# A nanobody against the DNA/RNA-binding protein Alba

The target, Alba from a Candidatus Bathyarchaeota archaeon: MGSQLDTIKVGKKEVWAYVTACITSFNSGCKELTIRARGDAISKAVDVVNSLERSFLKKIDIKDIKISSDELEDGDKKIWKSAIEIRIAIS

The starting nanobody, numbered sequentially along its chain: EVQLQASGGGLVQAGGSLRLSCAASRSLSSFPRLGWYRQAPGKQRELVASIFPGGVTEYPDSVKGRFAISRDNAENTVYLQMNSLKPEDTAVYYCNTFDYPNRDFWGQGTQVTVSS

Co-folded model of the target and the binder:
């Protein structure tokens, strides 16, 4: 049985922290993960997936990539942020 | 740019041990992931050890339990301890790091020959 969390939300940590989290989840039995990021973190999310592909023992398959505009609240108004979800699996 | 120099290879009898070293021209603290690869004649290069932040390590089944990767940031060196060596471990061993999206950095290889 894999990790209860199948989503890794990319934020302020460095790329290799997120790569290590992915590896730990896969080594715990998880077969599929979703990498999610908003705004400035989107580029980092792509870096995480690419770095994982080059450094992990098992082949990483990119199953799906979704882009969106997330509606968020900022005080009493709504704002939108660009978002990405990258669904990856080991094979 | 970082230059990597692998050393410590040689001839050893089966069942023996070797410790490979890979010295870096710059601080290894800028390269959180480090790896060792090997290539035997006529075969594809293969990963034999990786070390990630927090001390997380990965090894293929062919060397798991026999090889151990470690790093010493103060000495700018990564090591590969190889125990219970077998003739099939004979290969040129390379150390590697990369800093995506730029490119890989590879060391010169060091020959390991395991006699039966």
């Amino acid at each position: 049985m894999g990790s209860q969390l199948d989503t890794i939300k990319v934020g302020k940590k460095e790329v290799w922290a997120y790569v290590t989290a992915c590896i730990t989840s896969f080594n715990s039995g998880c077969k599929e993960l979703t990498i999610r990021a908003r705004g400035d973190a989107i580029s980092k999310a792509v870096d995480v997936v690419n770095s994982l592909e080059r450094s992990f023992l098992k082949k990483i398959d990119i199953k799906d990539i979704k882009i969106s505009s997330d509606e968020l609240e900022d005080g009493d108004k709504k704002i939108w942020k660009s978002a990405i979800e990258i669904r990856i699996a080991i094979s | 740019e970082v230059q990597l120099q692998a050393s410590g290879g040689g001839l050893v009898q089966a069942g023996g041990s070797l410790r490979l070293s890979c010295a870096a021209s710059r601080s290894l603290s800028s390269f959180p992931r480090l790896g060792w690869y090997r290539q035997a004649p006529g075969k594809q290069r293969e990963l034999v050890a990786s070390i990630f932040p927090g001390g997380v390590t990965e090894y293929p089944d062919s060397v798991k339990g026999r090889f151990a990767i470690s790093r010493d940031n103060a000495e700018n060196t990564v090591y590969l301890q190889m125990n219970s060596l077998k003739p099939e471990d004979t290969a040129v061993y390379y150390c590697n790091t990369f800093d995506y999206p730029n490119r890989d950095f590879w060391g010169q290889g060091t020959q390991v020959t395991v006699s039966s």

All structures and binding effects here come from computation, and none from measurement.

## CDR2 and CDR3 against the helices

Trial 1 makes F52Y, F98A and Y100K. Binder F52 lies against target W16, V19, I23 and S55, F98 against W16, S51, R54 and S55, and Y100 against D47 and N50. Computationally, the variant binds comparably to the starting design, which remains the parent. Y52 stays on the same hydrophobic patch, while A98 and K100 only graze Alba. Those CDR3 aromatics may be dispensable, or their loss may be offset.

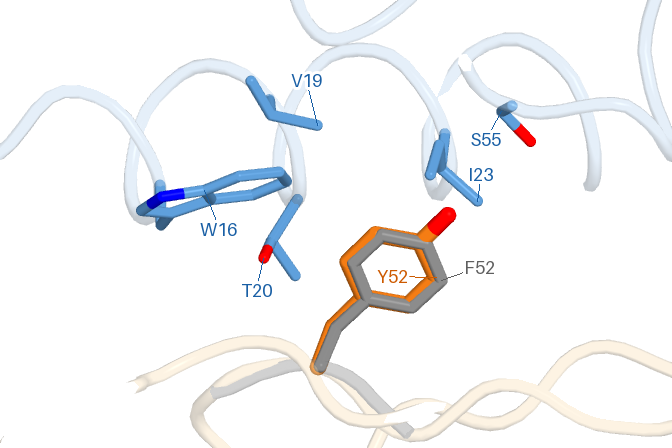
F52Y beside target W16, V19, T20, I23 and S55, with the old side chain gray, the new one orange and target residues blue. Dashes in these pictures mark polar contacts in a single prediction; the text goes by what most predictions agree on, which may be fewer bonds.

Trial 2 pairs E58S with Y100R. Binder E58 touches target I23, F56 and L57 and hydrogen-bonds to N27; Y100 hydrogen-bonds to target N50. With these mutations, the predicted complex is weaker. Serine bonds to the target L57 backbone but no longer reaches I23 or N27, and R100 merely brushes target R54. The lost coverage probably costs something.

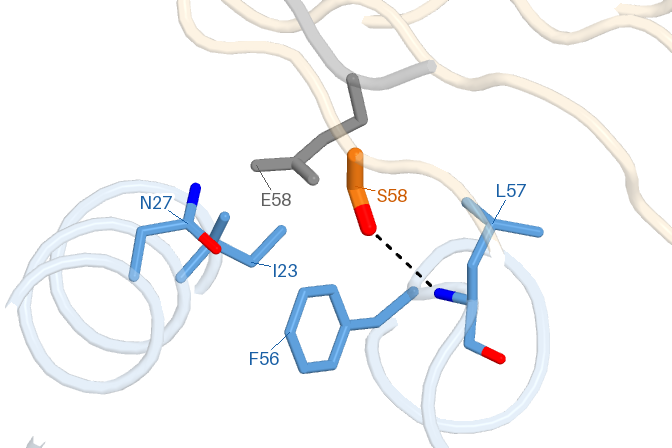
E58S with target I23, N27, F56 and L57.

Trial 3 tries F52M, V56T and Y100W, changing the ring over target V19 and I23, the valine on T20 and the tyrosine by D47. Predicted engagement wanes sharply. The variant finds no reliable placement on Alba, so contacts cannot identify the cause.

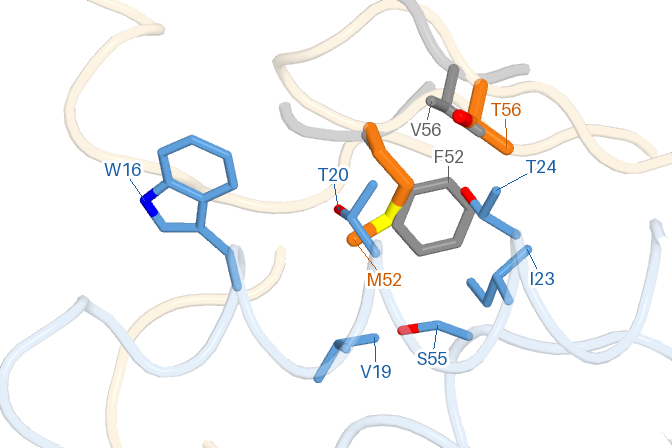
F52M and V56T near target W16, V19, T20, I23, T24 and S55.

Trial 4 combines P53L, Y100E and D104L. Binder P53 rests on target W16, Y100 sits by D47, and D104 forms a salt bridge with R54. Binding should weaken greatly, and the binding mode is uncertain. Removing the bridge while putting a carboxylate near target D47 could be electrostatically costly.

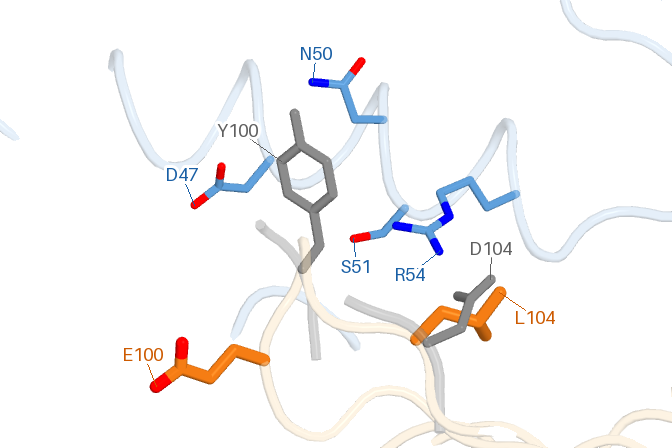
Y100E and D104L, laid onto the earlier design's pose, with target D47, N50, S51 and R54.

Trial 5 makes F98L, D99H and Y100H. The two aromatics span target W16 and the stretch from D47 to S55, while D99 has no stable partner. Computationally, this variant compares favorably and becomes the parent. L98 retains target R54 and S55, H100 skims R54, and binder P101 now meets R54 too. Smaller side chains may let the loop settle, though the contacts offer no clear explanation.

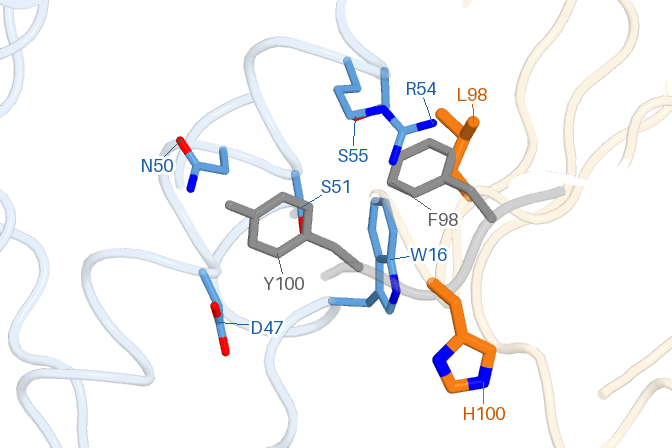
F98L and Y100H with target W16, D47, N50, S51, R54 and S55.

## The surface around target S55 and F56

Trial 6 introduces F52Y, E58Y and D104W. Binder F52 covers the patch from target W16 to I23, E58 touches I23, L57 and N27, and D104 pairs with R54. The modelled complex is tighter, and all three mutations carry forward. Y52 and binder R33 now hydrogen-bond to target S55, and Y58 lies against I23 and F56. These gains plausibly outweigh the lost salt bridge, since W104 finds no steady partner.

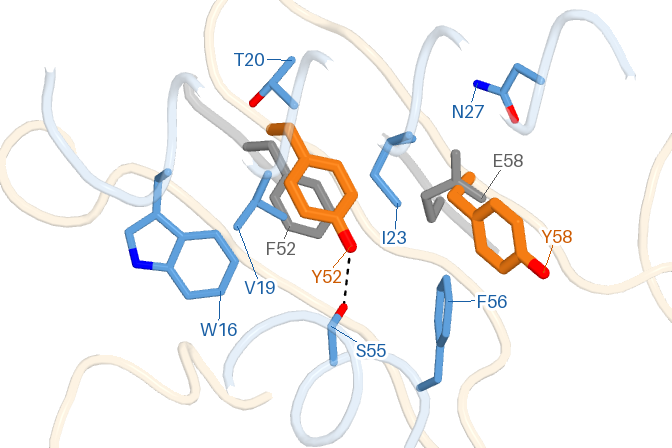
F52Y and E58Y with target W16, V19, T20, I23, N27, S55 and F56.

Trial 7 makes R33V, Y58Q and N102K. Binder R33 touches target W16 and bonds to S55, Y58 covers I23 and F56, and N102 has no regular contact. Predicted engagement falls steeply, and no dependable pose emerges. Valine's side chain cannot hydrogen-bond and glutamine has no ring, so either loss could matter.

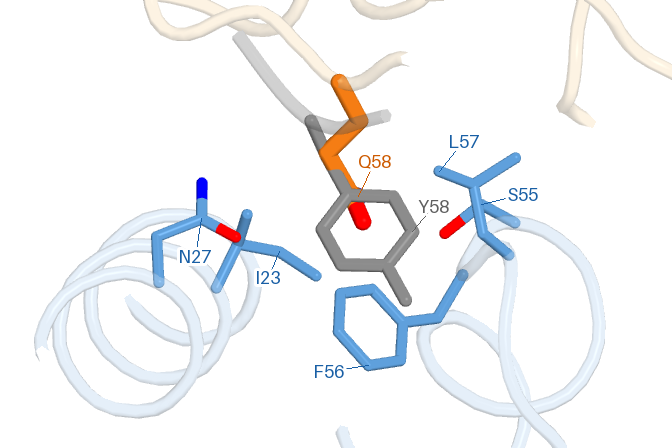
Y58Q near target I23, N27, S55, F56 and L57.

Trial 8 changes CDR1 with R33Q and L34N, replacing the arginine on target W16 and S55 and a leucine with no lasting contact. Binding should strengthen, making this the new parent. Q33 keeps W16 and a hydrogen bond to S55, while binder L98 regains target W16 and R54. A neutral donor may sit better near R54, although N34 could contribute indirectly.

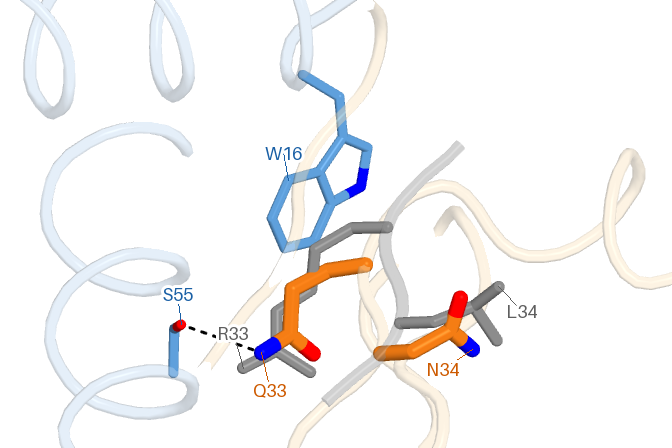
R33Q and L34N with target W16 and S55.

Trial 9 combines S50T, Y58L and L98I. Binder S50 grazes target S55, Y58 covers I23 and F56, and L98 meets W16, R54 and S55. Computationally, the variant binds far less favorably than the parent. With no trustworthy pose, the lost ring at 58 is only one suspect.

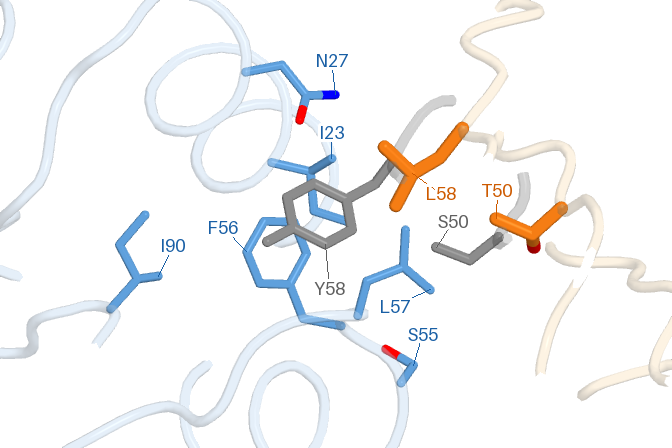
Y58L and S50T near target I23, N27, S55, F56, L57 and I90.

## Around target W16

Trial 10 makes P32F, P53I and L98E, all at residues touching target W16; L98 also reaches R54 and S55. The predicted complex is weaker. F32 and I53 keep W16, and E98 bonds to target S51, but binder positions 33, 52 and 98 all lose W16. New polar contacts perhaps fail to repay the cost of desolvating a carboxylate.

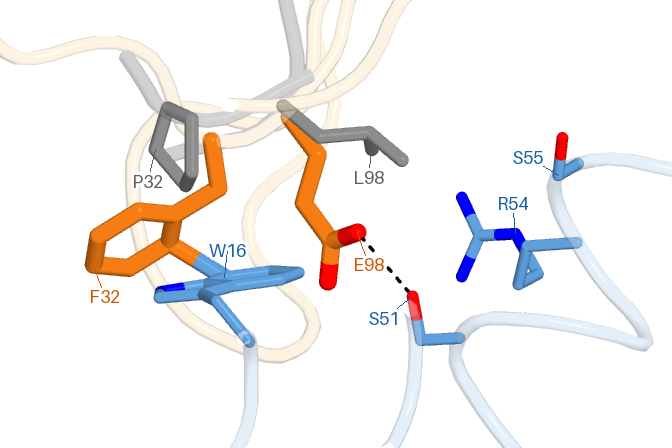
L98E and P32F with target W16, S51, R54 and S55.

Trial 11 tries P32F, Y52L and H100N. Binder P32 rests on target W16 and H100 brushes it, while Y52 covers the helical patch and bonds to S55. Modelled engagement wanes. Positions 32 and 100 keep similar contacts, but L52 gives up target T20 and S55, suggesting leucine covers too little.

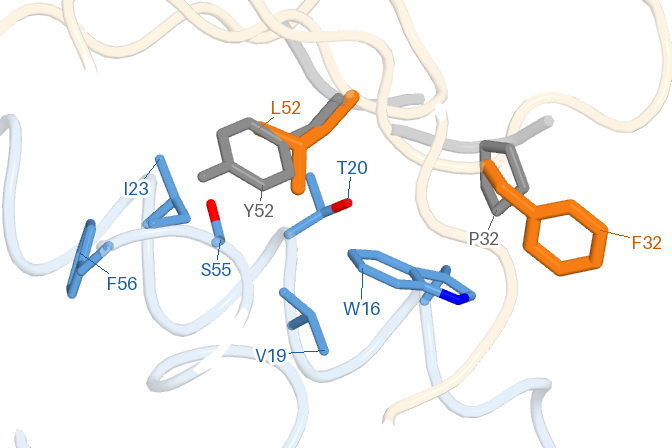
Y52L and P32F with target W16, V19, T20, I23, S55 and F56.

Trial 12 pairs S50T with Y52N, altering the serine that grazes target S55 and the tyrosine spanning W16, V19, T20, I23 and S55. Binding should weaken greatly. T50 still only skims S55, and N52 retains just W16. A short amide is probably a poor match for this greasy surface.

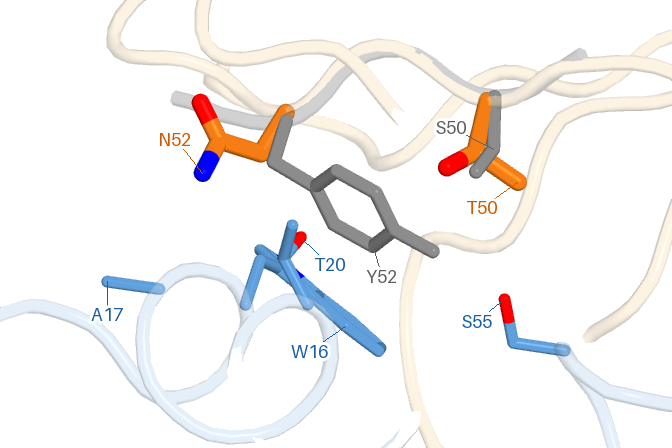
Y52N and S50T, with the old binder laid onto the new pose, near target W16, A17, T20 and S55.

Trial 13 makes L98V, H100P and W104E. In the parent, L98 meets target W16, R54 and S55, H100 brushes W16, and W104 now lies against R54 and L57. Computationally, the variant compares favorably and takes over as parent. V98 has no steady contact, but binder P100 and P101 settle on target V15, P100 also meets W16, and E104 restores the R54 salt bridge. A stiffer loop and charge pairing may both help, even as Y52 loses W16 and its S55 bond.

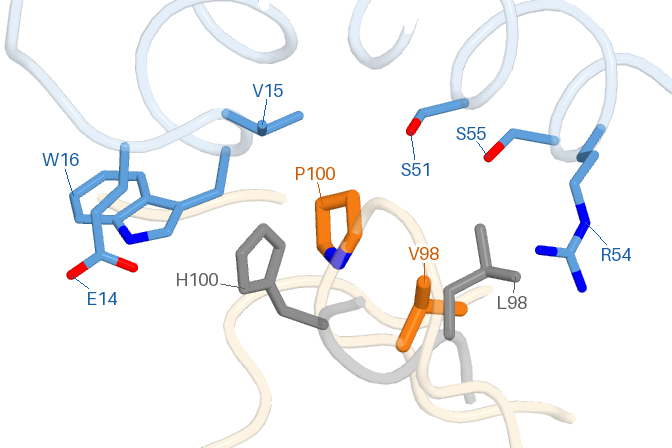
H100P and L98V with target E14, V15, W16, S51, R54 and S55.

## The CDR2 tyrosines and CDR3 prolines

Trial 14 introduces Y52W, V56L and Y58F. Binder Y52 and V56 share target T20 and I23, Y52 also covers V19, and Y58 meets F56 and I90. The predicted complex is much weaker. Both 52 and 56 leave T20, F58 leaves I90, and framework Y37 and R45 lose target L57. The altered shapes may shift how the whole binder sits.

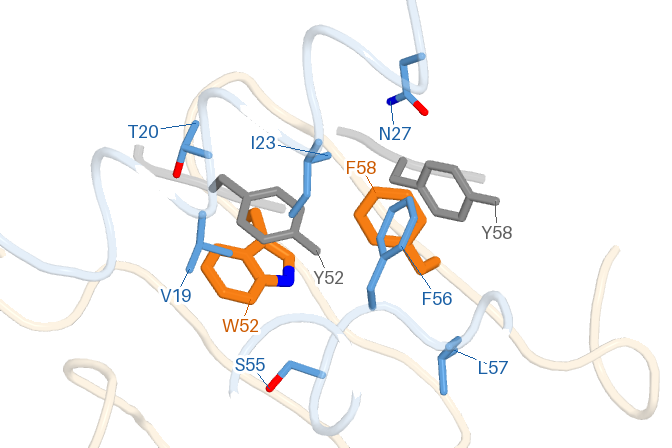
Y52W and Y58F with target V19, T20, I23, N27, S55, F56 and L57.

Trial 15 makes Y52F, P53F and Y58Q, at residues touching the target V19–I23 patch, W16, and F56 and I90, respectively. Predicted engagement drops sharply. F53 keeps W16, but F52 loses V19, and Q58 trades I90 for backbone bonds to target S55 and L57. Binder Y37 and R45 again disengage, so the new bonds seem a poor exchange.

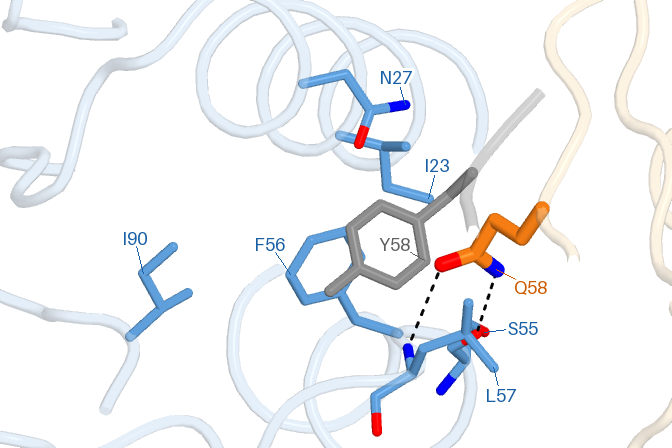
Y58Q with target I23, N27, S55, F56, L57 and I90.

Trial 16 pairs Y58A with P100N, removing the tyrosine on target F56 and I90 and the proline on V15 and W16. Binding should weaken greatly. Both replacements make only glancing contact, and binder Q33 and Y37 lose their bonds to target S55. Lost nonpolar packing at either site could be responsible.

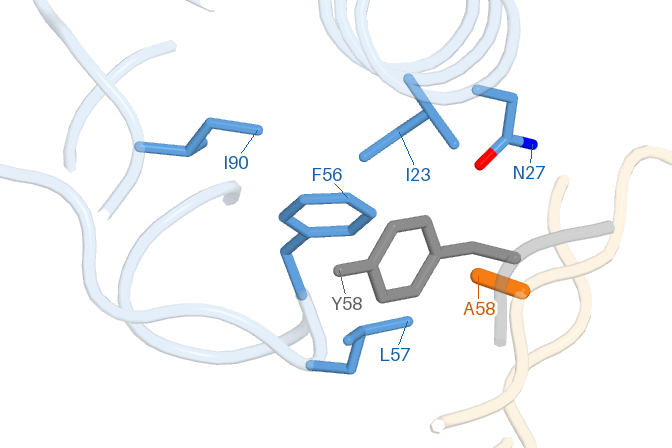
Y58A with target I23, N27, F56, L57 and I90.

Trial 17 makes Y52F and P101S. Binder Y52 covers target V19, T20 and I23; P101 touches V15 and D47, and its backbone bonds to R54. Computationally, the variant binds far less favorably. F52 loses T20, S101 has no stable contact, and binder P100 leaves target W16. A loosened CDR3 is plausible, but the missing hydroxyl may also count.

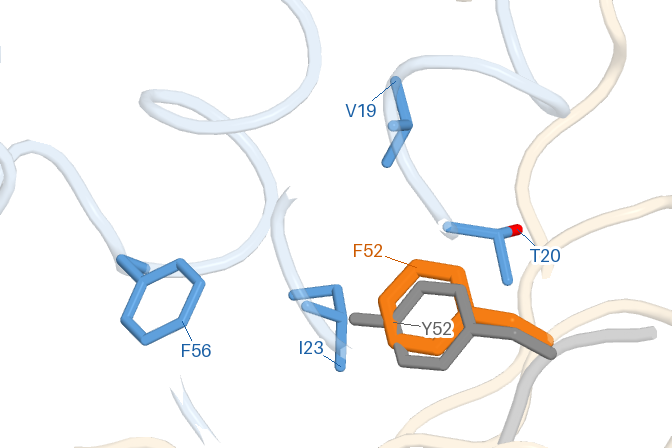
Y52F with target V19, T20, I23 and F56.

## What Alba wants from a binder

The best design comes from trial 13, with a confidently modelled interface and far better predicted binding than the start. It carries R33Q, L34N, F52Y, E58Y, F98V, D99H, Y100P and D104E.

Its sequence: EVQLQASGGGLVQAGGSLRLSCAASRSLSSFPQNGWYRQAPGKQRELVASIYPGGVTYYPDSVKGRFAISRDNAENTVYLQMNSLKPEDTAVYYCNTVHPPNREFWGQGTQVTVSS

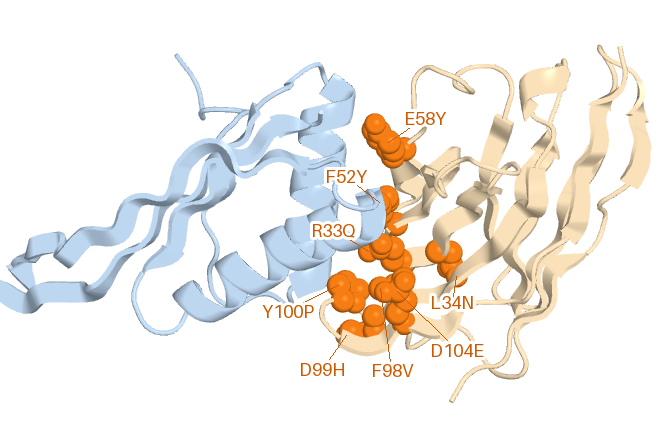
The whole final complex, with the target pale blue, the binder pale orange and side chains that differ from the start as orange spheres.

The predictions favor broad nonpolar coverage, although mutations always came in groups and individual credit is inferred. Binder Y52 and V56 cover the target V19, T20 and I23 patch, and Y58 covers F56 and I90. Compact prolines at binder 32, 53, 100 and 101 fit around target V15 and W16, while framework Y37, R45 and L47 hold F56 and L57.

Polar partners complete the favored arrangement: binder Q33 and Y37 for target S55, the T57 backbone for N27, H99 for E14, and an acid at 104 for R54, though that bridge is not indispensable.

The predictions argue against replacing either CDR2 tyrosine, even with another aromatic, and against swapping the interface prolines or placing an acid at binder 98. Extra hydrogen bonds appear to be poor compensation when hydrophobic packing is lost.